A protein surface that mixes nonpolar and polar groups sets a binder two tasks: to cover the greasy side chains, and to replace the hydrogen bonds that neighbouring groups lose when water is displaced. The site considered here, on a bacterial anti-sigma factor antagonist, was such a surface, with methionine, leucine and valine lying beside hydroxyl groups and an arginine. The binder was a nanobody of 112 residues.

Target sequence: MEMTILRRNDRNGVVVAFLKGIVDGESAQMFEKKIIDLIAQEDKFFIINMSETEYITSAGLRSFLVIGKLLRGRRGRIAVSNFNESVGEVFKMMNFDSLFAMYTTEEEALGAICSPGPETTVY

Starting nanobody: EVQLVESGGGLVQAGGSLRLSCVASGITLSENLLAWYRQPPGNERDWVATILDDLTSYADSVKGRFTVSRDNAKNTLYLQMNSLEPEDTATYYCWDFDSKIWGQGTLVTVSS

In silico complex, binder last:
Amino acid sequence: MEMTILRRNDRNGVVVAFLKGIVDGESAQMFEKKIIDLIAQEDKFFIINMSETEYITSAGLRSFLVIGKLLRGRRGRIAVSNFNESVGEVFKMMNFDSLFAMYTTEEEALGAICSPGPETTVY
Amino acid sequence: EVQLVESGGGLVQAGGSLRLSCVASGITLSENLLAWYRQPPGNERDWVATILDDLTSYADSVKGRFTVSRDNAKNTLYLQMNSLEPEDTATYYCWDFDSKIWGQGTLVTVSS
Repeated sequence: MEMTILRRNDRNGVVVAFLKGIVDGESAQMFEKKIIDLIAQEDKFFIINMSETEYITSAGLRSFLVIGKLLRGRRGRIAVSNFNESVGEVFKMMNFDSLFAMYTTEEEALGAICSPGPETTVY
Repeated sequence: EVQLVESGGGLVQAGGSLRLSCVASGITLSENLLAWYRQPPGNERDWVATILDDLTSYADSVKGRFTVSRDNAKNTLYLQMNSLEPEDTATYYCWDFDSKIWGQGTLVTVSS
């Protein structure tokens, strides 16, 4: 699994993370640790672009749970974009759409994160 | 070799309760995404419930009546089914997301 981090300074400093390949036990830990480190440095708004994510395991799903819970306590947000059908189905099955904002494209996710509105976290 | 074995099915009157069990061997279920599915006679397999860590999710048709849980010490997944209806008649399967392995199924028949 390869991970690329971009900061959208033109969009309120939103962090965009790209996950390429398979999010499994070892790579899930790397992803989780990196995001937690960024949260510790006061980043609050994240988009996980999964356009090149082929597959996710239970370990990867657990990392999303950990990150989502941590950001909820800090009034932060995490959104997921560009997921394939397989990933989208498991996110829906786990009721992750009540925990994370899910969007078809990164641009939709950016628009939503930057919009005024109530901070509603589905927990 | 990974195996999932369901048990606890049987004939029950409408309004009754059953607890299904799914015992795993060859894998440790404690950290896995696990699900229950059911296949009504002559129909396709339908999702029923999912568990990952403390997060559970249910199909609308079973919410409030069914509870999924697990016992990590026994490497066993459970489905507690209450207020059973004839429409719940099906073969129930457990499923492990990571291995993609299905159990053999256990038949539940709910009579009116």

Nothing was measured at the bench; every structure and every outcome was computed. Residues are numbered sequentially along each chain, without an antibody numbering scheme.

In the starting model, the binder's CDR1 loop met target S58, R62 and M94. CDR2 covered target L61, L65, M93 and M94, while CDR3 lay along target Y55, T57, S58 and V90. Each trial was made on, and compared with, the best design up to that point, called the working design.

The first trial made the replacement S57N in CDR2, and predicted affinity rose. The serine had formed a hydrogen bond to the backbone of target M93 and rested against target M94. Asparagine kept the bond but leaned against target N95 instead. Its slightly longer polar side chain probably suited this edge of the methionine patch, and S57N entered the working design.

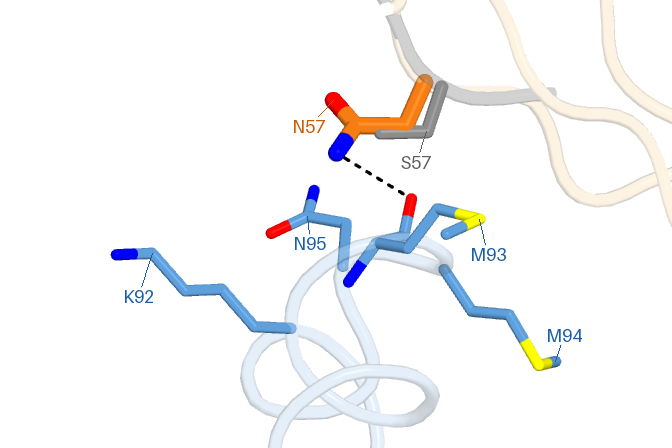
Binder S57N near target K92, M93, M94 and N95, with the old side chain in gray, the new one in orange and the target's residues in blue. Each close-up shows one of several predicted models, with close polar atoms joined by dashes; some don't hold up in repeat predictions, and the text doesn't count them.

With L33Q, in CDR1, predicted affinity fell sharply. The leucine had lain against target M94 while its backbone bonded to target S58. The glutamine variant could not be placed reliably on the target, so its contacts are unknown. A likely cost was putting an amide, which needs hydrogen-bond partners, against a nonpolar methionine.

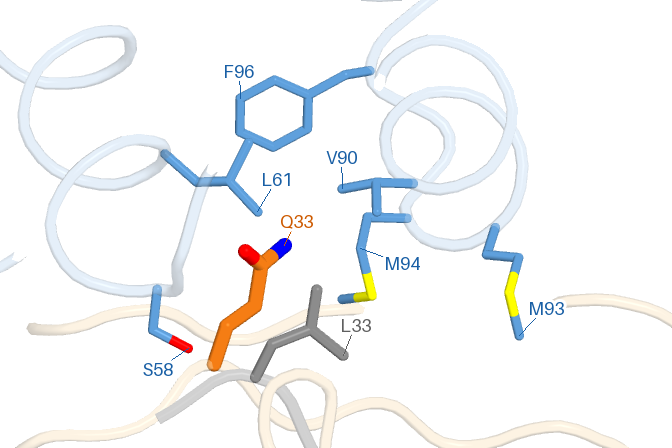
Binder L33Q with target S58, L61, V90, M93, M94 and F96.

The CDR2 replacement D53S left predicted affinity essentially unchanged. Aspartate had rested against target R62, whereas serine only grazed target R62 and L65. An acid beside an arginine can look important, but this one appeared to contribute little. The working design kept D53.

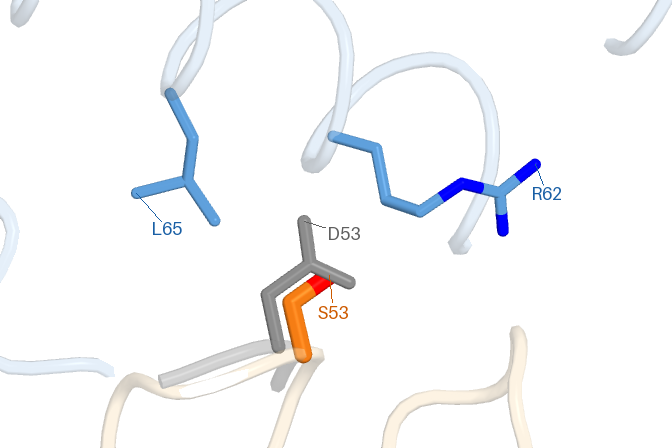
Binder D53S beside target R62 and L65.

When L33F was combined with D53S, the variant scored below the working design. Serine 53 again made only glancing contact. Phenylalanine 33 preserved the backbone bond to target S58 and reached beyond target M94 to L61, V90 and M93, but binder W47 lost its contact with target M93, and binder K100 no longer rested on target Y55. Since D53S alone had been neutral, the ring was the likelier cause. Its bulk may have displaced other parts of the interface, a reminder that touching more of the target need not improve the fit.

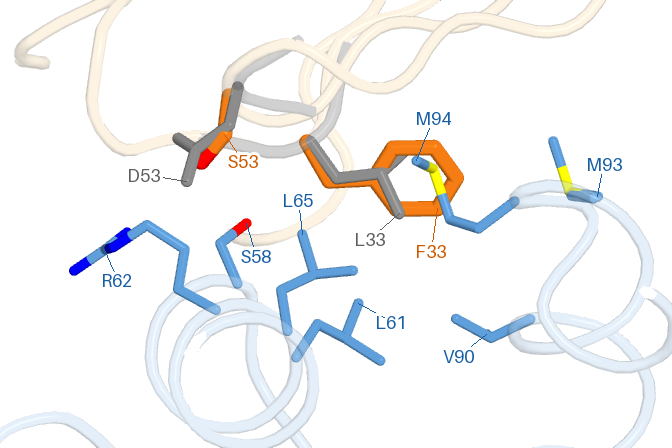
Binder L33F and D53S with target S58, L61, R62, L65, V90, M93 and M94.

The next trial, D54N in CDR2, scored about level with the working design. The aspartate had formed a salt bridge with target K69, and the neutral amide found no lasting partner. Binder K100 also slipped off target Y55. Salt bridges exposed to water are often worth little, which may explain the indifference. The replacement was not kept.

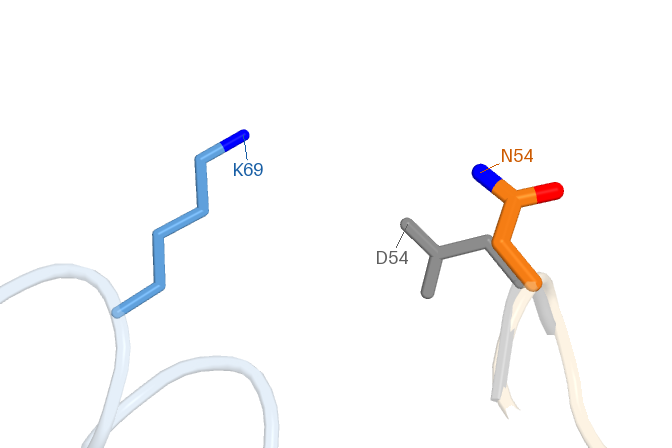
Binder D54N and target K69.

Predicted affinity decreased when E31D in CDR1 was paired with K100N in CDR3. Binder E31 had bonded to target R62 through its backbone and also lain against it; the shorter aspartate retained only the backbone bond. Binder K100 had rested on target Y55 and hydrogen-bonded to it, while asparagine made no persistent contact. Both side chains had apparently lost reach, and either could have caused the decline.

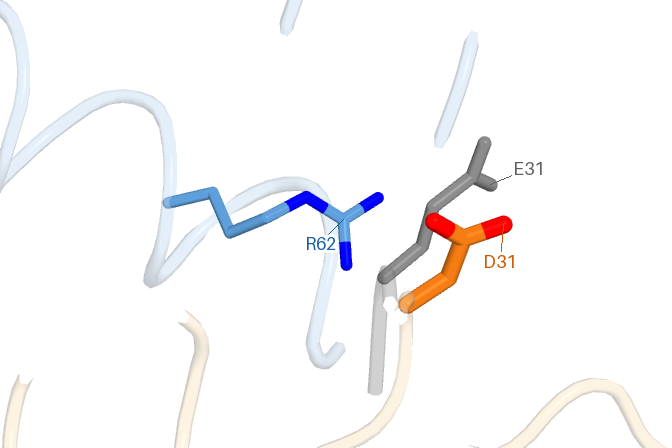
Binder E31D beside target R62.

A variant carrying T50Q and L55I, both in CDR2, underperformed badly in silico. Binder T50 had sat against target M93, but glutamine merely brushed target M94, F96 and L99. At binder position 55, contact moved from target M94 and F96 to L65. Binder W47 lost target M93 as well, and binder N57 lost both its bond to that residue's backbone and its contact with target N95. The hold around target M93 had come apart. A long polar side chain at position 50 was a plausible cause, although this trial could not separate the replacements.

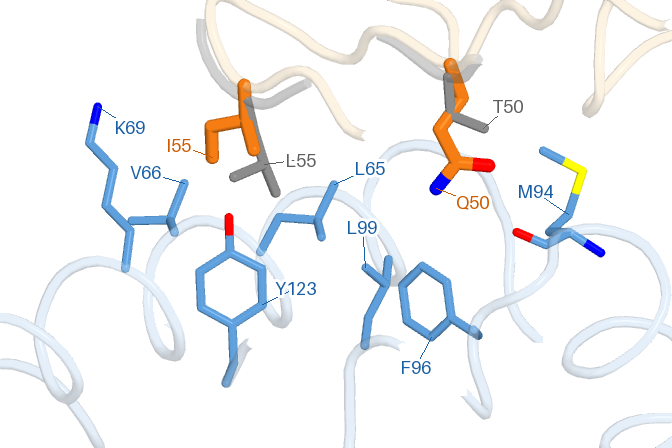
Binder L55I and T50Q, with the old binder laid onto the new pose, near target L65, V66, K69, M94, F96, L99 and Y123.

N57F brought a large fall in predicted affinity, and the modelling found no dependable arrangement for the complex. Phenylalanine has no side-chain group able to reproduce the asparagine's hydrogen bond to the backbone of target M93. Its ring may also have been too large for the space beside target N95.

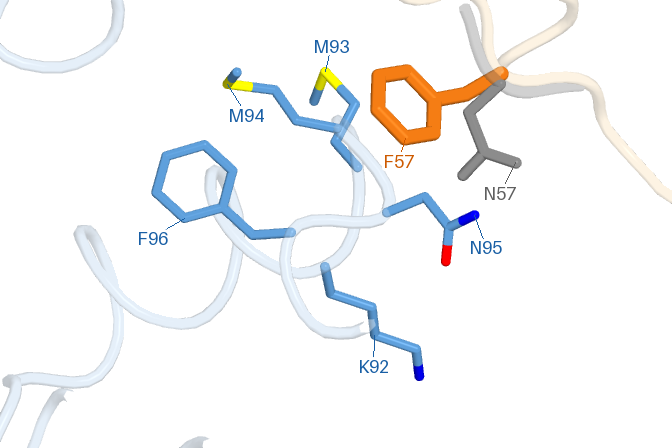
Binder N57F, laid onto the earlier design's pose, with target K92, M93, M94, N95 and F96.

Tyrosine at the same position, N57Y, scored far below the working design and likewise left the binding mode uncertain. Tyrosine can donate a hydrogen bond, but its hydroxyl lies at the far end of a rigid ring. It was presumably poorly placed to reach the target backbone that serine and asparagine had both engaged.

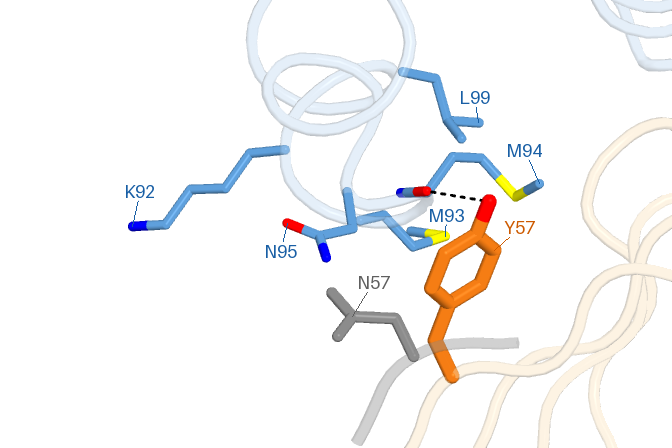
Binder N57Y near target K92, M93, M94, N95 and L99.

In CDR3, the replacement D98S caused predicted affinity to decrease steeply. The aspartate had lain against target T57 and S58, forming hydrogen bonds to both the backbone and the side chain of S58. No trustworthy complex emerged with serine. A carboxylate can accept bonds from a backbone NH and a hydroxyl at once, and the shorter, neutral serine probably could not. The same chemical change had been harmless at binder position 53, where no such bonds were at stake.

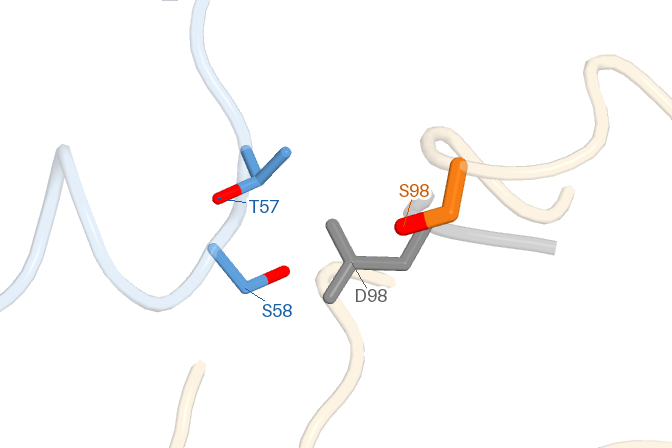
Binder D98S with target T57 and S58.

N57Q added just one methylene group, yet predicted affinity fell a long way. Glutamine lay against target M94 and N95 and made a hydrogen bond to N95, but the bond to the backbone of target M93 was gone. Taken with the aromatic variants, this suggested that the position needed a short polar side chain able to reach that particular backbone group. A bond to its neighbour did not appear to compensate.

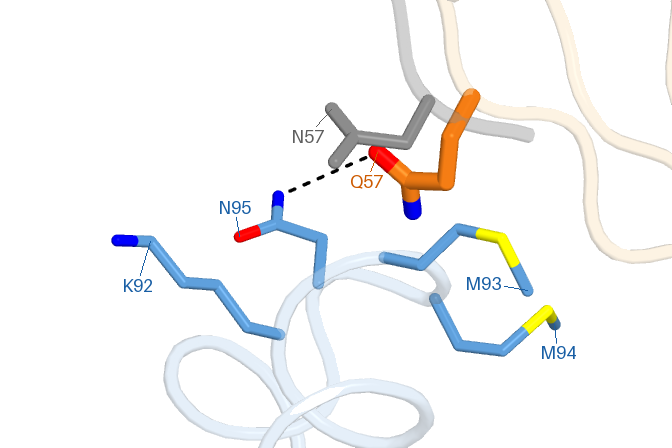
Binder N57Q with target K92, M93, M94 and N95.

The CDR2 pair L52T and N57Y underperformed by a wide margin in silico, with no credible placement on the target. Binder L52 had spanned target L61, R62, L65 and M94, a largely nonpolar surface that the smaller, more polar threonine would be expected to cover less well. However, N57Y alone had already produced a similar result, so the effect of L52T could not be judged.

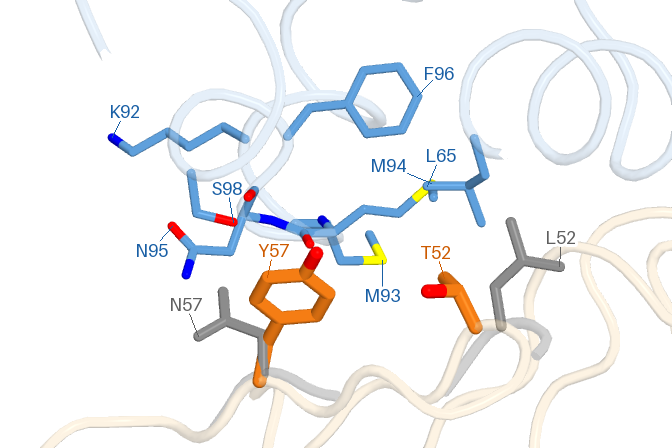
Binder N57Y and L52T, laid onto the earlier design's pose, with target L65, K92, M93, M94, N95, F96 and S98.

E31Y together with K100V lowered predicted affinity greatly. Tyrosine 31 still lay against target R62, but the backbone hydrogen bond had disappeared. Valine 100, short and nonpolar, kept neither the lysine's bond nor its contact with target Y55. Binder L55 gained a contact with target L65, which evidently did not offset these losses. As with the earlier pair at these positions, the cost could not be assigned to either one.

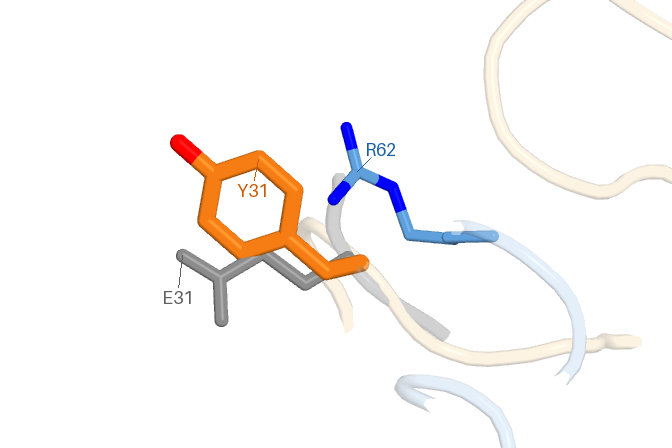
Binder E31Y beside target R62.

The single replacement L52E scored far below the working design, and the position of the binder became uncertain. Glutamate might have paired with target R62, but the leucine had also covered target L61, L65 and M94. Burying a charge among those side chains would probably cost more than an ion pair could return.

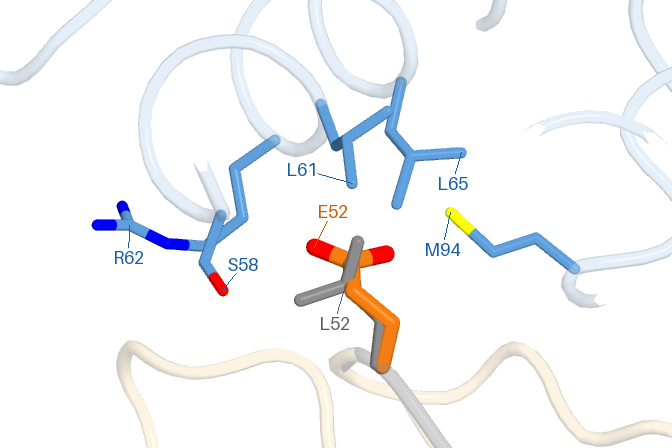
Binder L52E, laid onto the earlier design's pose, with target S58, L61, R62, L65 and M94.

With F97H in CDR3, predicted affinity increased. Phenylalanine had made only nonpolar contacts, with target Y55, T57, L61 and V90. Histidine gave up L61 but kept the others, and added hydrogen bonds to target Y55 and the backbone of target I56. The binder's own backbone at this position also bonded to target Y55. Meanwhile, contact with target L65 passed from binder L52 to L55. The imidazole seemed to offer both a flat ring for packing and polar atoms for the target's loop, and F97H joined S57N in the working design.

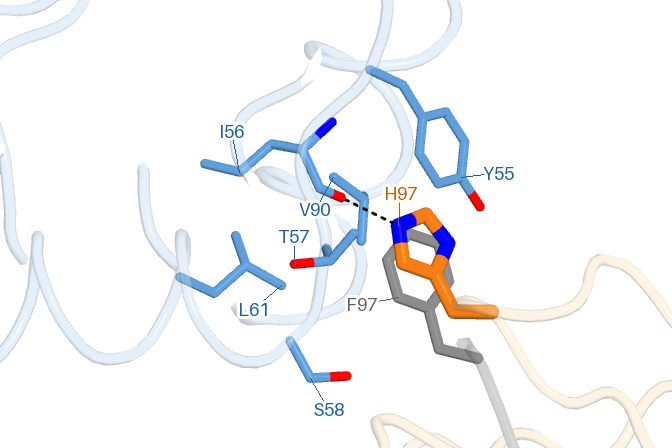
Binder F97H with target Y55, I56, T57, S58, L61 and V90.

The combination of A35V in CDR1 and L55I in CDR2 outperformed the working design in silico. Alanine 35 had scarcely reached target M93, whereas valine sat against it. Isoleucine 55 touched target L65 and M94, just as the leucine had. Better filling of the space beside target M93 was the more visible change, but neither replacement was tested alone. The result did show that isoleucine could be accommodated, adding to the suspicion that T50Q had spoiled the earlier pair. Both replacements were kept.

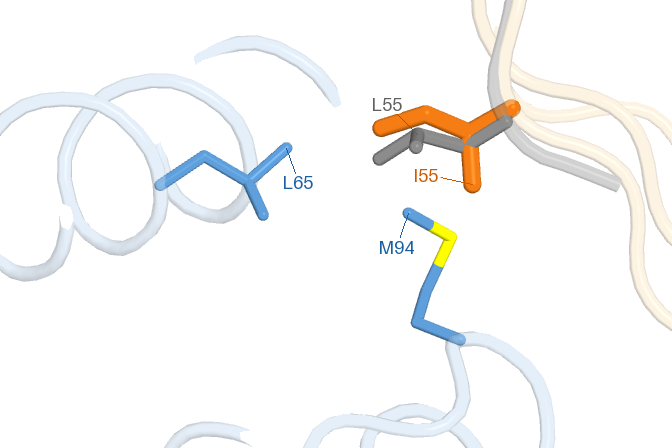
Binder L55I with target L65 and M94.

The best design overall therefore carried A35V, L55I, S57N and F97H. Its predicted affinity was far above that of the starting nanobody, and its interface was modelled with confidence.

Final nanobody: EVQLVESGGGLVQAGGSLRLSCVASGITLSENLLVWYRQPPGNERDWVATILDDITNYADSVKGRFTVSRDNAKNTLYLQMNSLEPEDTATYYCWDHDSKIWGQGTLVTVSS

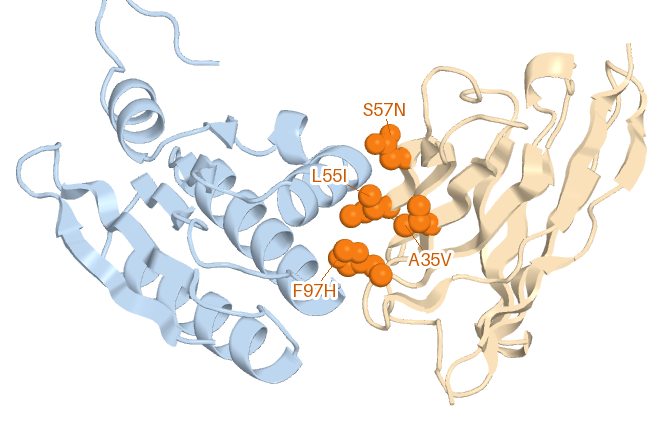
The whole final complex, with the target in pale blue, the binder in pale orange and the side chains that differ from the start as orange spheres.

For this target, the predictions favored a close-fitting nonpolar cover over its M93, M94, L61 and L65. Binder V35, Y37, W47 and T50 surrounded target M93, while binder L33, L52 and I55 covered target M94 and the nearby leucines. Medium-sized aliphatic side chains suited this region. The predictions disfavored an amide or an aromatic ring at position 33 and a charge at 52, and they cast doubt on a long polar side chain at 50.

Around that core, the predictions favored precisely placed polar groups: asparagine at binder position 57 for the backbone of target M93, histidine at 97 for target Y55 and I56, and aspartate at 98 for target S58. Longer or aromatic side chains at 57 and serine at 98 were changes to avoid. Binder E31 and K100 were best retained, although they were only tested together, while the acids at 53 and 54 could each be exchanged for a small neutral polar residue with little predicted effect.